# Editing a nanobody against a bacterial DUF1937 domain-containing protein

Target, a bacterial DUF1937 domain-containing protein: MKKIYLAIPYTHEDASVREFRFELANQVTAKLINEGNIVYSPISSSHPLVKYGLPGHWDYWKEFDEFFIGVCDELHVVKADGWKQSTGVQAEIKIAETLGKPVIFIDVLDGDMVGV

Starting nanobody, numbered sequentially along the chain: EVQLVESGGGLVQAGGSLRLSCAASGSISNALGIGWYRQAPGKQRVVVASIFLLGTIIYSNSVKGRFTISRDNAKNTVYLQMNSLKPEDTAVYYCWLLGQTLRSYWGQGTQVTVSS

Here is the predicted structure of the unmutated complex.
Amino acid sequence: MKKIYLAIPYTHEDASVREFRFELANQVTAKLINEGNIVYSPISSSHPLVKYGLPGHWDYWKEFDEFFIGVCDELHVVKADGWKQSTGVQAEIKIAETLGKPVIFIDVLDGDMVGV
Amino acid sequence: EVQLVESGGGLVQAGGSLRLSCAASGSISNALGIGWYRQAPGKQRVVVASIFLLGTIIYSNSVKGRFTISRDNAKNTVYLQMNSLKPEDTAVYYCWLLGQTLRSYWGQGTQVTVSS
């Protein structure tokens, strides 16, 4: 049984992309839980709260990220479109590496769009 | 292993309609996600519409109200009904499926061209 922090790119100008990423995070989280893990998915927990007003600046979220990554065993990164350019995901990877925690990638879009 | 084959693309005048089909070689009833992506020349692929395992349907803002995704589990087929087509809908449309093992599958794509 591992304690897993699940990272996924979230921020996007199109709200439907944020909904897609939220639902994808939920599906991966549920799968990892059913495999016998403890899973924290910050996007699964925070997305439903955005409508009530959440802090938008990095200083708040940096402290939350450091705490939750610190209590987890591994960082799992969902490689949804834009994960390399996501400042949040890249910051989470750097925190995990600084703390000596494994970074595991889940490639949900691997398979070139050039036929199979 | 799942193979996906798209059909139904073609040339249509602005304001017209097309219906895309994606036939899967295996059952789609337990897929974690099923959807359509598109890629215009010189641009990155983007999600257009998706259905998640429990029936949540998500459309990109650019197609809401004009496109409808549906599926027929008995035929292992996913559809995209595209109404009120615009020149900016011109793209190669790809079927995408996320299996329960988190492995993704892509079709080879079908060209949709909307003339002004």

However plausible they look, all structures and binding effects here were computed, not measured.

## Candidate 1: Phe52Lys and Gln100Leu

Phe52Lys with Gln100Leu was expected to weaken binding severely. The binder's Phe52, in CDR2, had rested against target Phe20, Glu23 and Gln27, while Gln100, in CDR3, had made a backbone hydrogen bond to target Lys31. The variant could not be placed reliably. Losing the aromatic ring was a plausible cause, but the two edits could not be separated. The starting nanobody remained the working design.

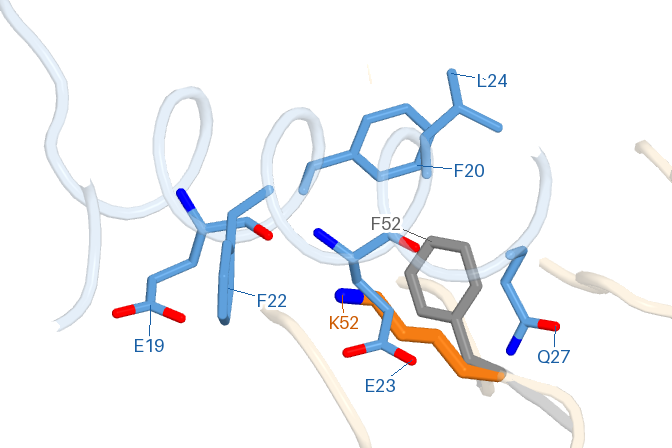
Phe52Lys overlaid on the earlier pose, with the old side chain gray, the new one orange, and target residues including Phe20, Glu23 and Gln27 blue. The close-ups each come from a single predicted structure, whose polar contacts are dashed; the text follows the consensus of the predictions, so the two can differ.

## Candidate 2: Leu32Tyr and Ile58Phe

With Leu32Tyr and Ile58Phe, the predicted association with the target deteriorated sharply. The binder's Leu32, in CDR1, had only grazed target Gln27, and Ile58, in CDR2, had packed against target Glu19. No dependable pose emerged afterwards. One or both rings may have been too bulky, and neither edit was kept.

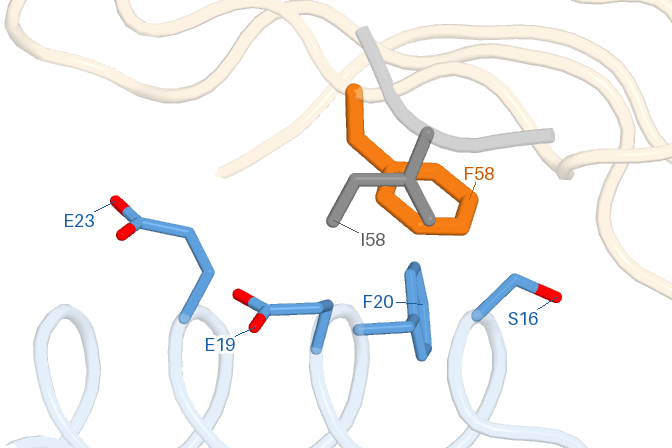
Ile58Phe beside target Ser16, Glu19, Phe20 and Glu23.

## Candidate 3: Thr56Ile

When Thr56Ile was put into the binder, predicted affinity rose. This CDR2 position brushed target Glu23 both before and after, so the contacts did not explain the gain. Isoleucine retained threonine's branch at the beta carbon while trading its hydroxyl for nonpolar bulk. The edit entered the working design.

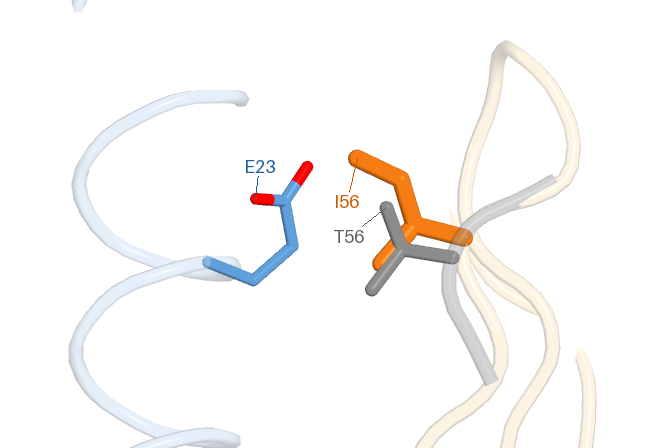
Thr56Ile next to target Glu23.

## Candidate 4: Ile58Val

Modelled engagement of the target by the Ile58Val variant persisted essentially unchanged. Isoleucine had lain against target Glu19, and valine met both Glu19 and Phe20. The binder's Ile56 also settled against target Glu23, and its Ser104 against target Val108. The shorter side chain seemed tolerated, but the added contacts brought no clear benefit, and the edit was not carried forward.

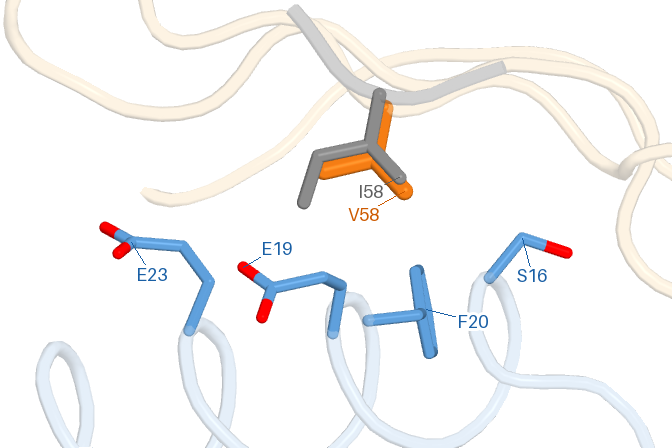
Ile58Val with target Ser16, Glu19, Phe20 and Glu23.

## Candidate 5: Leu102Val

Leu102Val was predicted to render the nanobody far less potent at binding. Its Leu102, in CDR3, had nestled among target Val28, Lys31 and Ile106, and with valine no reliable placement was found. Valine is also hydrophobic but is one carbon shorter, so it may have failed to span this patch. Leucine stayed.

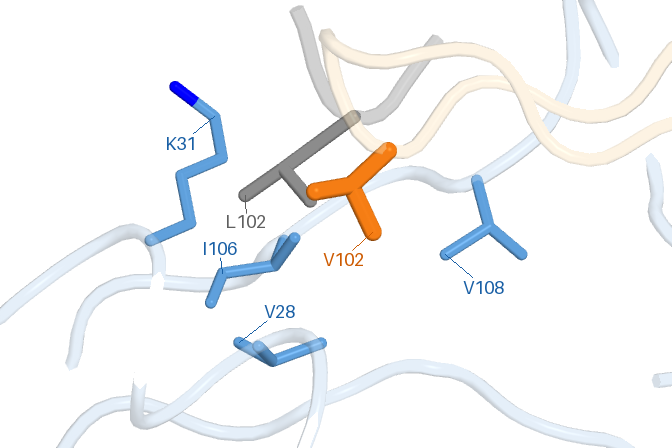
Leu102Val among target Val28, Lys31, Ile106 and Val108.

## Candidate 6: Leu32Ser and Leu102Ile

Introduced into the working design, Leu32Ser and Leu102Ile produced a large loss in computed binding. The binder's Leu32 had lightly touched target Gln27 and Lys31, while its Leu102 had packed against target Val28, Lys31 and Ile106. The new pose was too uncertain to read. Isoleucine matches leucine in size but branches earlier, so shape may have mattered, although the serine could also have been responsible. Both edits were dropped.

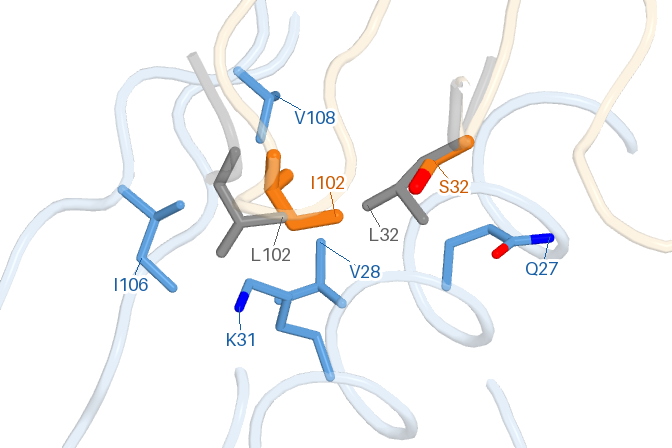
Leu102Ile and Leu32Ser overlaid on the earlier pose, near target Gln27, Val28, Lys31, Ile106 and Val108.

## Candidate 7: Leu102Ser

Leu102Ser was expected to weaken binding greatly. Where leucine had covered target Val28, Lys31 and Ile106, serine gave no trustworthy complex. A small hydroxyl-bearing side chain probably offered too little to a surface built from two hydrophobic residues and a lysine's hydrocarbon stem. The working design did not change.

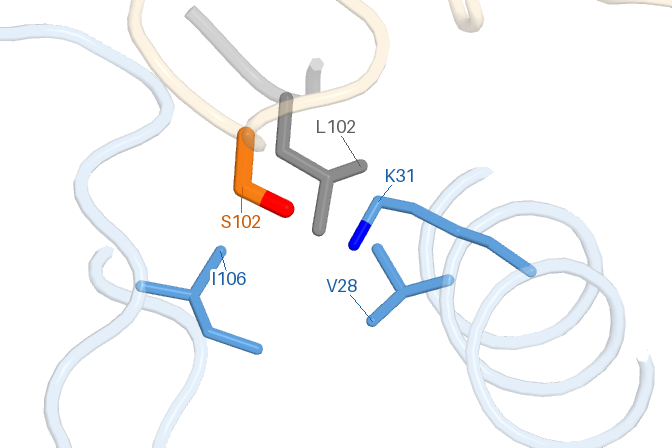
Leu102Ser facing target Val28, Lys31 and Ile106.

## Candidate 8: Leu32Tyr

With Leu32Tyr alone, the modelled association deteriorated. Leucine had skimmed target Gln27 and Lys31, whereas tyrosine pressed against both and added a backbone hydrogen bond to Gln27. Elsewhere, however, the binder's framework Trp106 lost its packing against target Gly111 and Met113. The larger ring may have shifted the nanobody, gaining contact in one place at the expense of another. The edit was set aside.

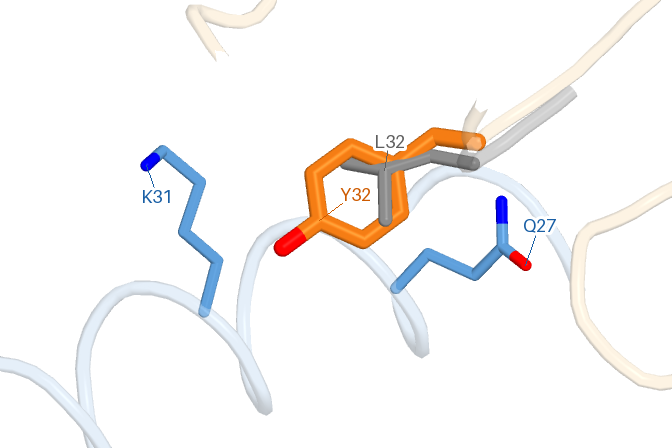
Leu32Tyr beside target Gln27 and Lys31.

## Candidate 9: Phe52Lys

When Phe52Lys was put into the binder by itself, predicted affinity fell steeply. The ring had lain against target Phe20 and Glu23, and the lysine variant had no credible pose. A positive charge near a glutamate can look attractive, but it apparently could not replace the broad nonpolar face. This edit was harmful even without Gln100Leu, and it was discarded.

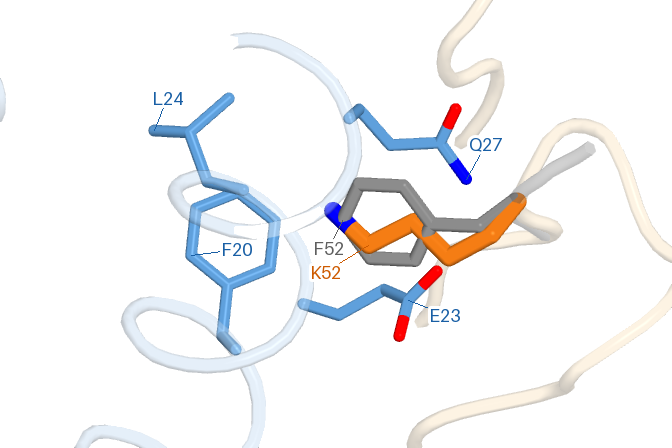
Phe52Lys overlaid on the earlier pose, with target Phe20, Glu23, Leu24 and Gln27.

## Candidate 10: Phe52Val and Leu102Phe

Predicted engagement of the target by the variant carrying Phe52Val and Leu102Phe waned drastically. The binder's Phe52 had met target Phe20 and Glu23, and its Leu102 had met target Val28, Lys31 and Ile106. The new arrangement could not be established. Valine may have left a gap, or phenylalanine may have crowded its site, but neither edit was tested alone. Neither was retained.

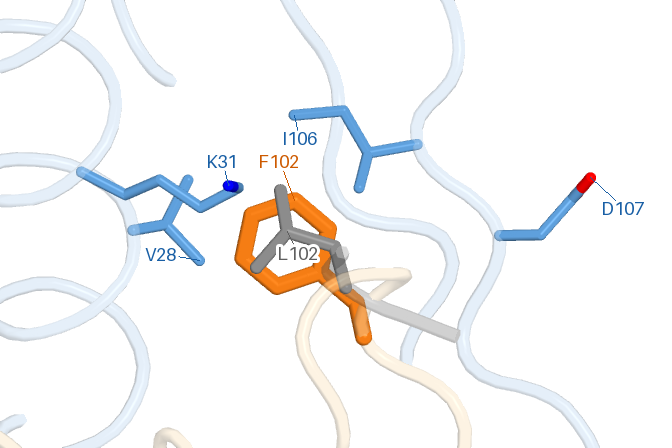
Leu102Phe near target Val28, Lys31, Ile106 and Asp107.

## Candidate 11: Phe52His

Phe52His was predicted to render the nanobody much less potent at binding. Phenylalanine's packing against target Phe20 and Glu23 gave way to an unresolved pose. Histidine offered a flat ring too, but a smaller and more polar one, which suggested that aromatic character alone was insufficient. Phenylalanine stayed.

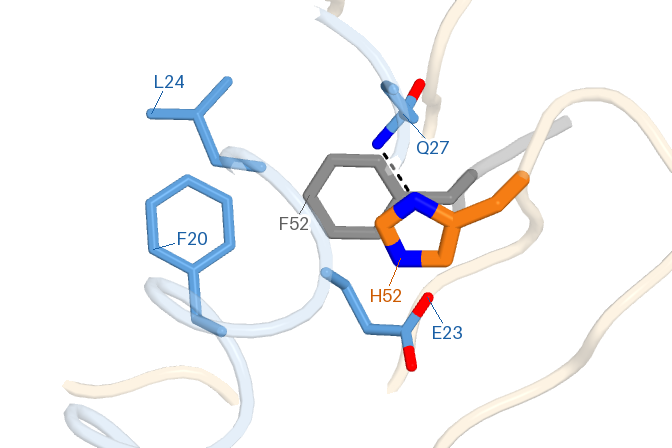
Phe52His beside target Phe20, Glu23, Leu24 and Gln27.

## Candidate 12: Phe52Arg

Introduced into the working design, Phe52Arg produced a large predicted loss in binding. In principle, arginine could have served both of the old ring's partners, stacking on target Phe20 and pairing with target Glu23. Yet no reliable complex formed, perhaps because removing water from the charge cost too much. The edit was rejected.

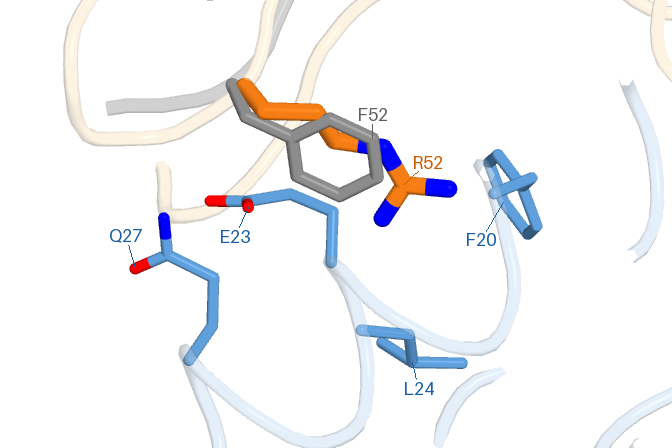
Phe52Arg overlaid on the earlier pose, with target Phe20, Glu23, Leu24 and Gln27.

## Candidate 13: Ser104Arg

Ser104Arg was expected to weaken binding severely. The binder's Ser104, in CDR3, had hydrogen-bonded to the backbone of target Val108 and sat against target Leu109. The arginine variant could not be positioned with confidence. So close to the target's main chain, there was probably little room for a long, charged side chain. Serine was kept.

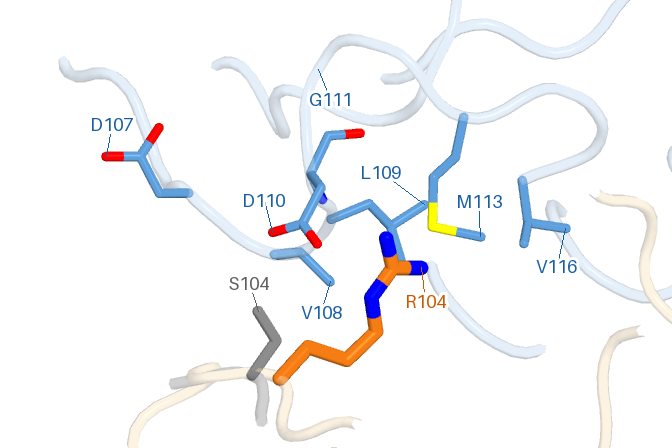
Ser104Arg along the target loop containing Asp107, Val108, Leu109, Asp110 and Met113.

## Candidate 14: Thr101Tyr

With Thr101Tyr, the computed association deteriorated. Both residues at this CDR3 position made only glancing contact with target Lys31. The binder even gained packing elsewhere, with its Phe52, Ile58 and Ser104 meeting target Leu24, Glu23 and Val108, respectively. The contacts did not account for the decline, and threonine remained.

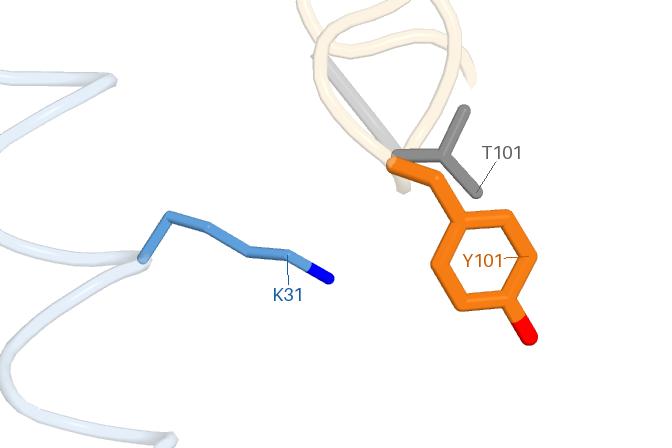
Thr101Tyr next to target Lys31.

## Candidate 15: Leu53Gly

When Leu53Gly was put into the binder, predicted affinity rose. This CDR2 position hardly reached target Gln27 before or after, but the neighbouring binder residue Phe52 gained packing against target Leu24 and Gln27. Removing the side chain, or giving the backbone glycine's freedom, may have let that ring settle more fully onto the helix. Leu53Gly joined Thr56Ile in the working design.

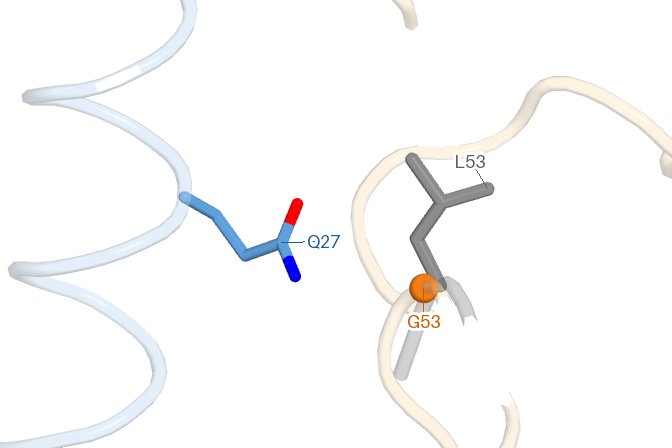
Leu53Gly near target Gln27.

## Candidate 16: Ile56Leu

Modelled engagement of the target by the Ile56Leu variant waned sharply. Isoleucine had only brushed target Glu23, while leucine packed against it. That contact was a poor explanation, since isoleucine had made it harmlessly in candidate 4. The beta branching shared by threonine and isoleucine may instead have helped to shape CDR2. Isoleucine was retained.

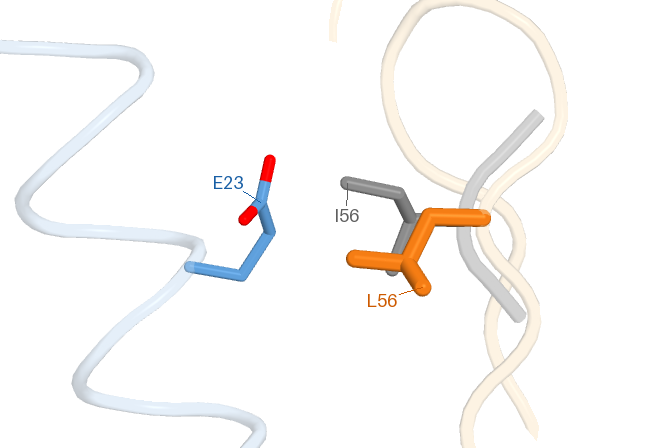
Ile56Leu beside target Glu23.

## Candidate 17: Ile58Val and Leu98Ile

Ile58Val with Leu98Ile was predicted to render the nanobody more potent at binding. Its Val58 added target Phe20 to the existing contact with Glu19, and its Ile98, in CDR3, added target Leu109 to the contact with Val108. The binder's Ser104 moved its hydrogen bond from the backbone of target Val108 to that of Leu109, and binder Asn61 gained packing against target Ser16. In exchange, binder Tyr94 lost its packing against target Met113, and binder Trp96 lost a hydrogen bond to the backbone of target Val108.

Fuller coverage of the target's hydrophobic Phe20 and Leu109 may have outweighed those losses. Ile58Val alone had been neutral, which hinted at a role for Leu98Ile, but that test preceded Leu53Gly, so the gain could be credited only to the pair. Both were kept.

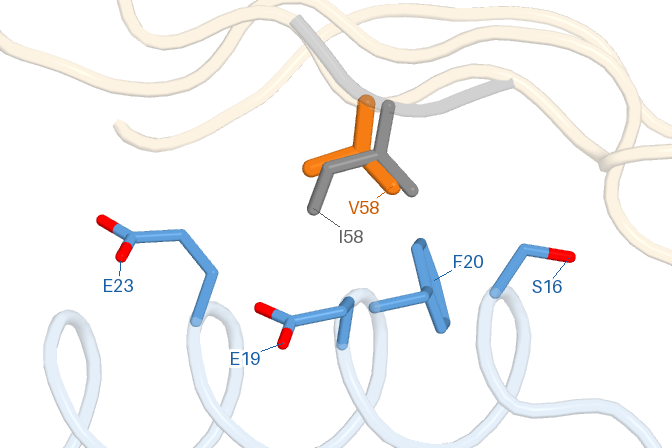
Ile58Val with target Ser16, Glu19, Phe20 and Glu23.

## The final design

Candidate 17 was the best overall. It carried Leu53Gly, Thr56Ile, Ile58Val and Leu98Ile, had a confidently modelled interface, and was predicted to bind far better than the starting nanobody.

Final sequence: EVQLVESGGGLVQAGGSLRLSCAASGSISNALGIGWYRQAPGKQRVVVASIFGLGIIVYSNSVKGRFTISRDNAKNTVYLQMNSLKPEDTAVYYCWLIGQTLRSYWGQGTQVTVSS

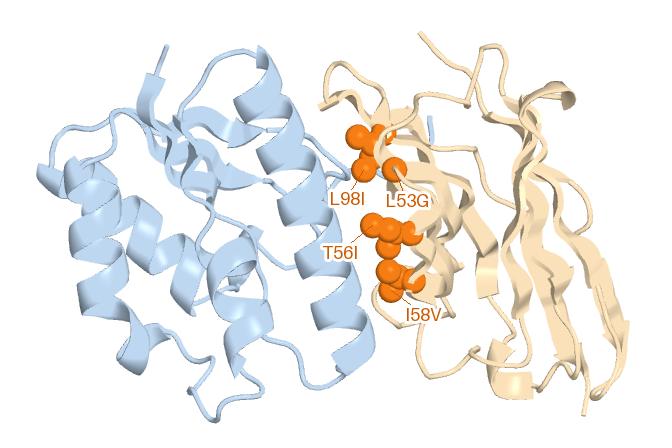
The whole final complex, with the target pale blue, the binder pale orange, and side chains that differ from the start as orange spheres.

## What this target wants from a binder

The predictions favored two hydrophobic anchors on the binder. Phe52 covered target Phe20, Glu23, Leu24 and Gln27, and Leu102 ended among target Val28, Lys31 and Val108. They also favored the small Ser104, which hydrogen-bonded to the backbone of the target's loop. Every candidate that altered one of these three positions fared far worse.

Around them, the predictions favored glycine at binder position 53 and nonpolar, beta-branched residues at 56, 58 and 98. Several unedited binder residues contributed too, though their importance went untested: Arg45 formed a salt bridge with target Asp81, Asn61 hydrogen-bonded to target Asp14, and Val47, Trp96 and Trp106 together covered target Phe20, Leu109 and Met113.

The predictions argued against lysine, arginine or histidine at binder position 52, shorter side chains at 102, arginine at 104, leucine at 56, and tyrosine at 32 or 101. Extra contacts alone were an unreliable guide. The computed gains came from leaving the anchors intact and adjusting the residues around them.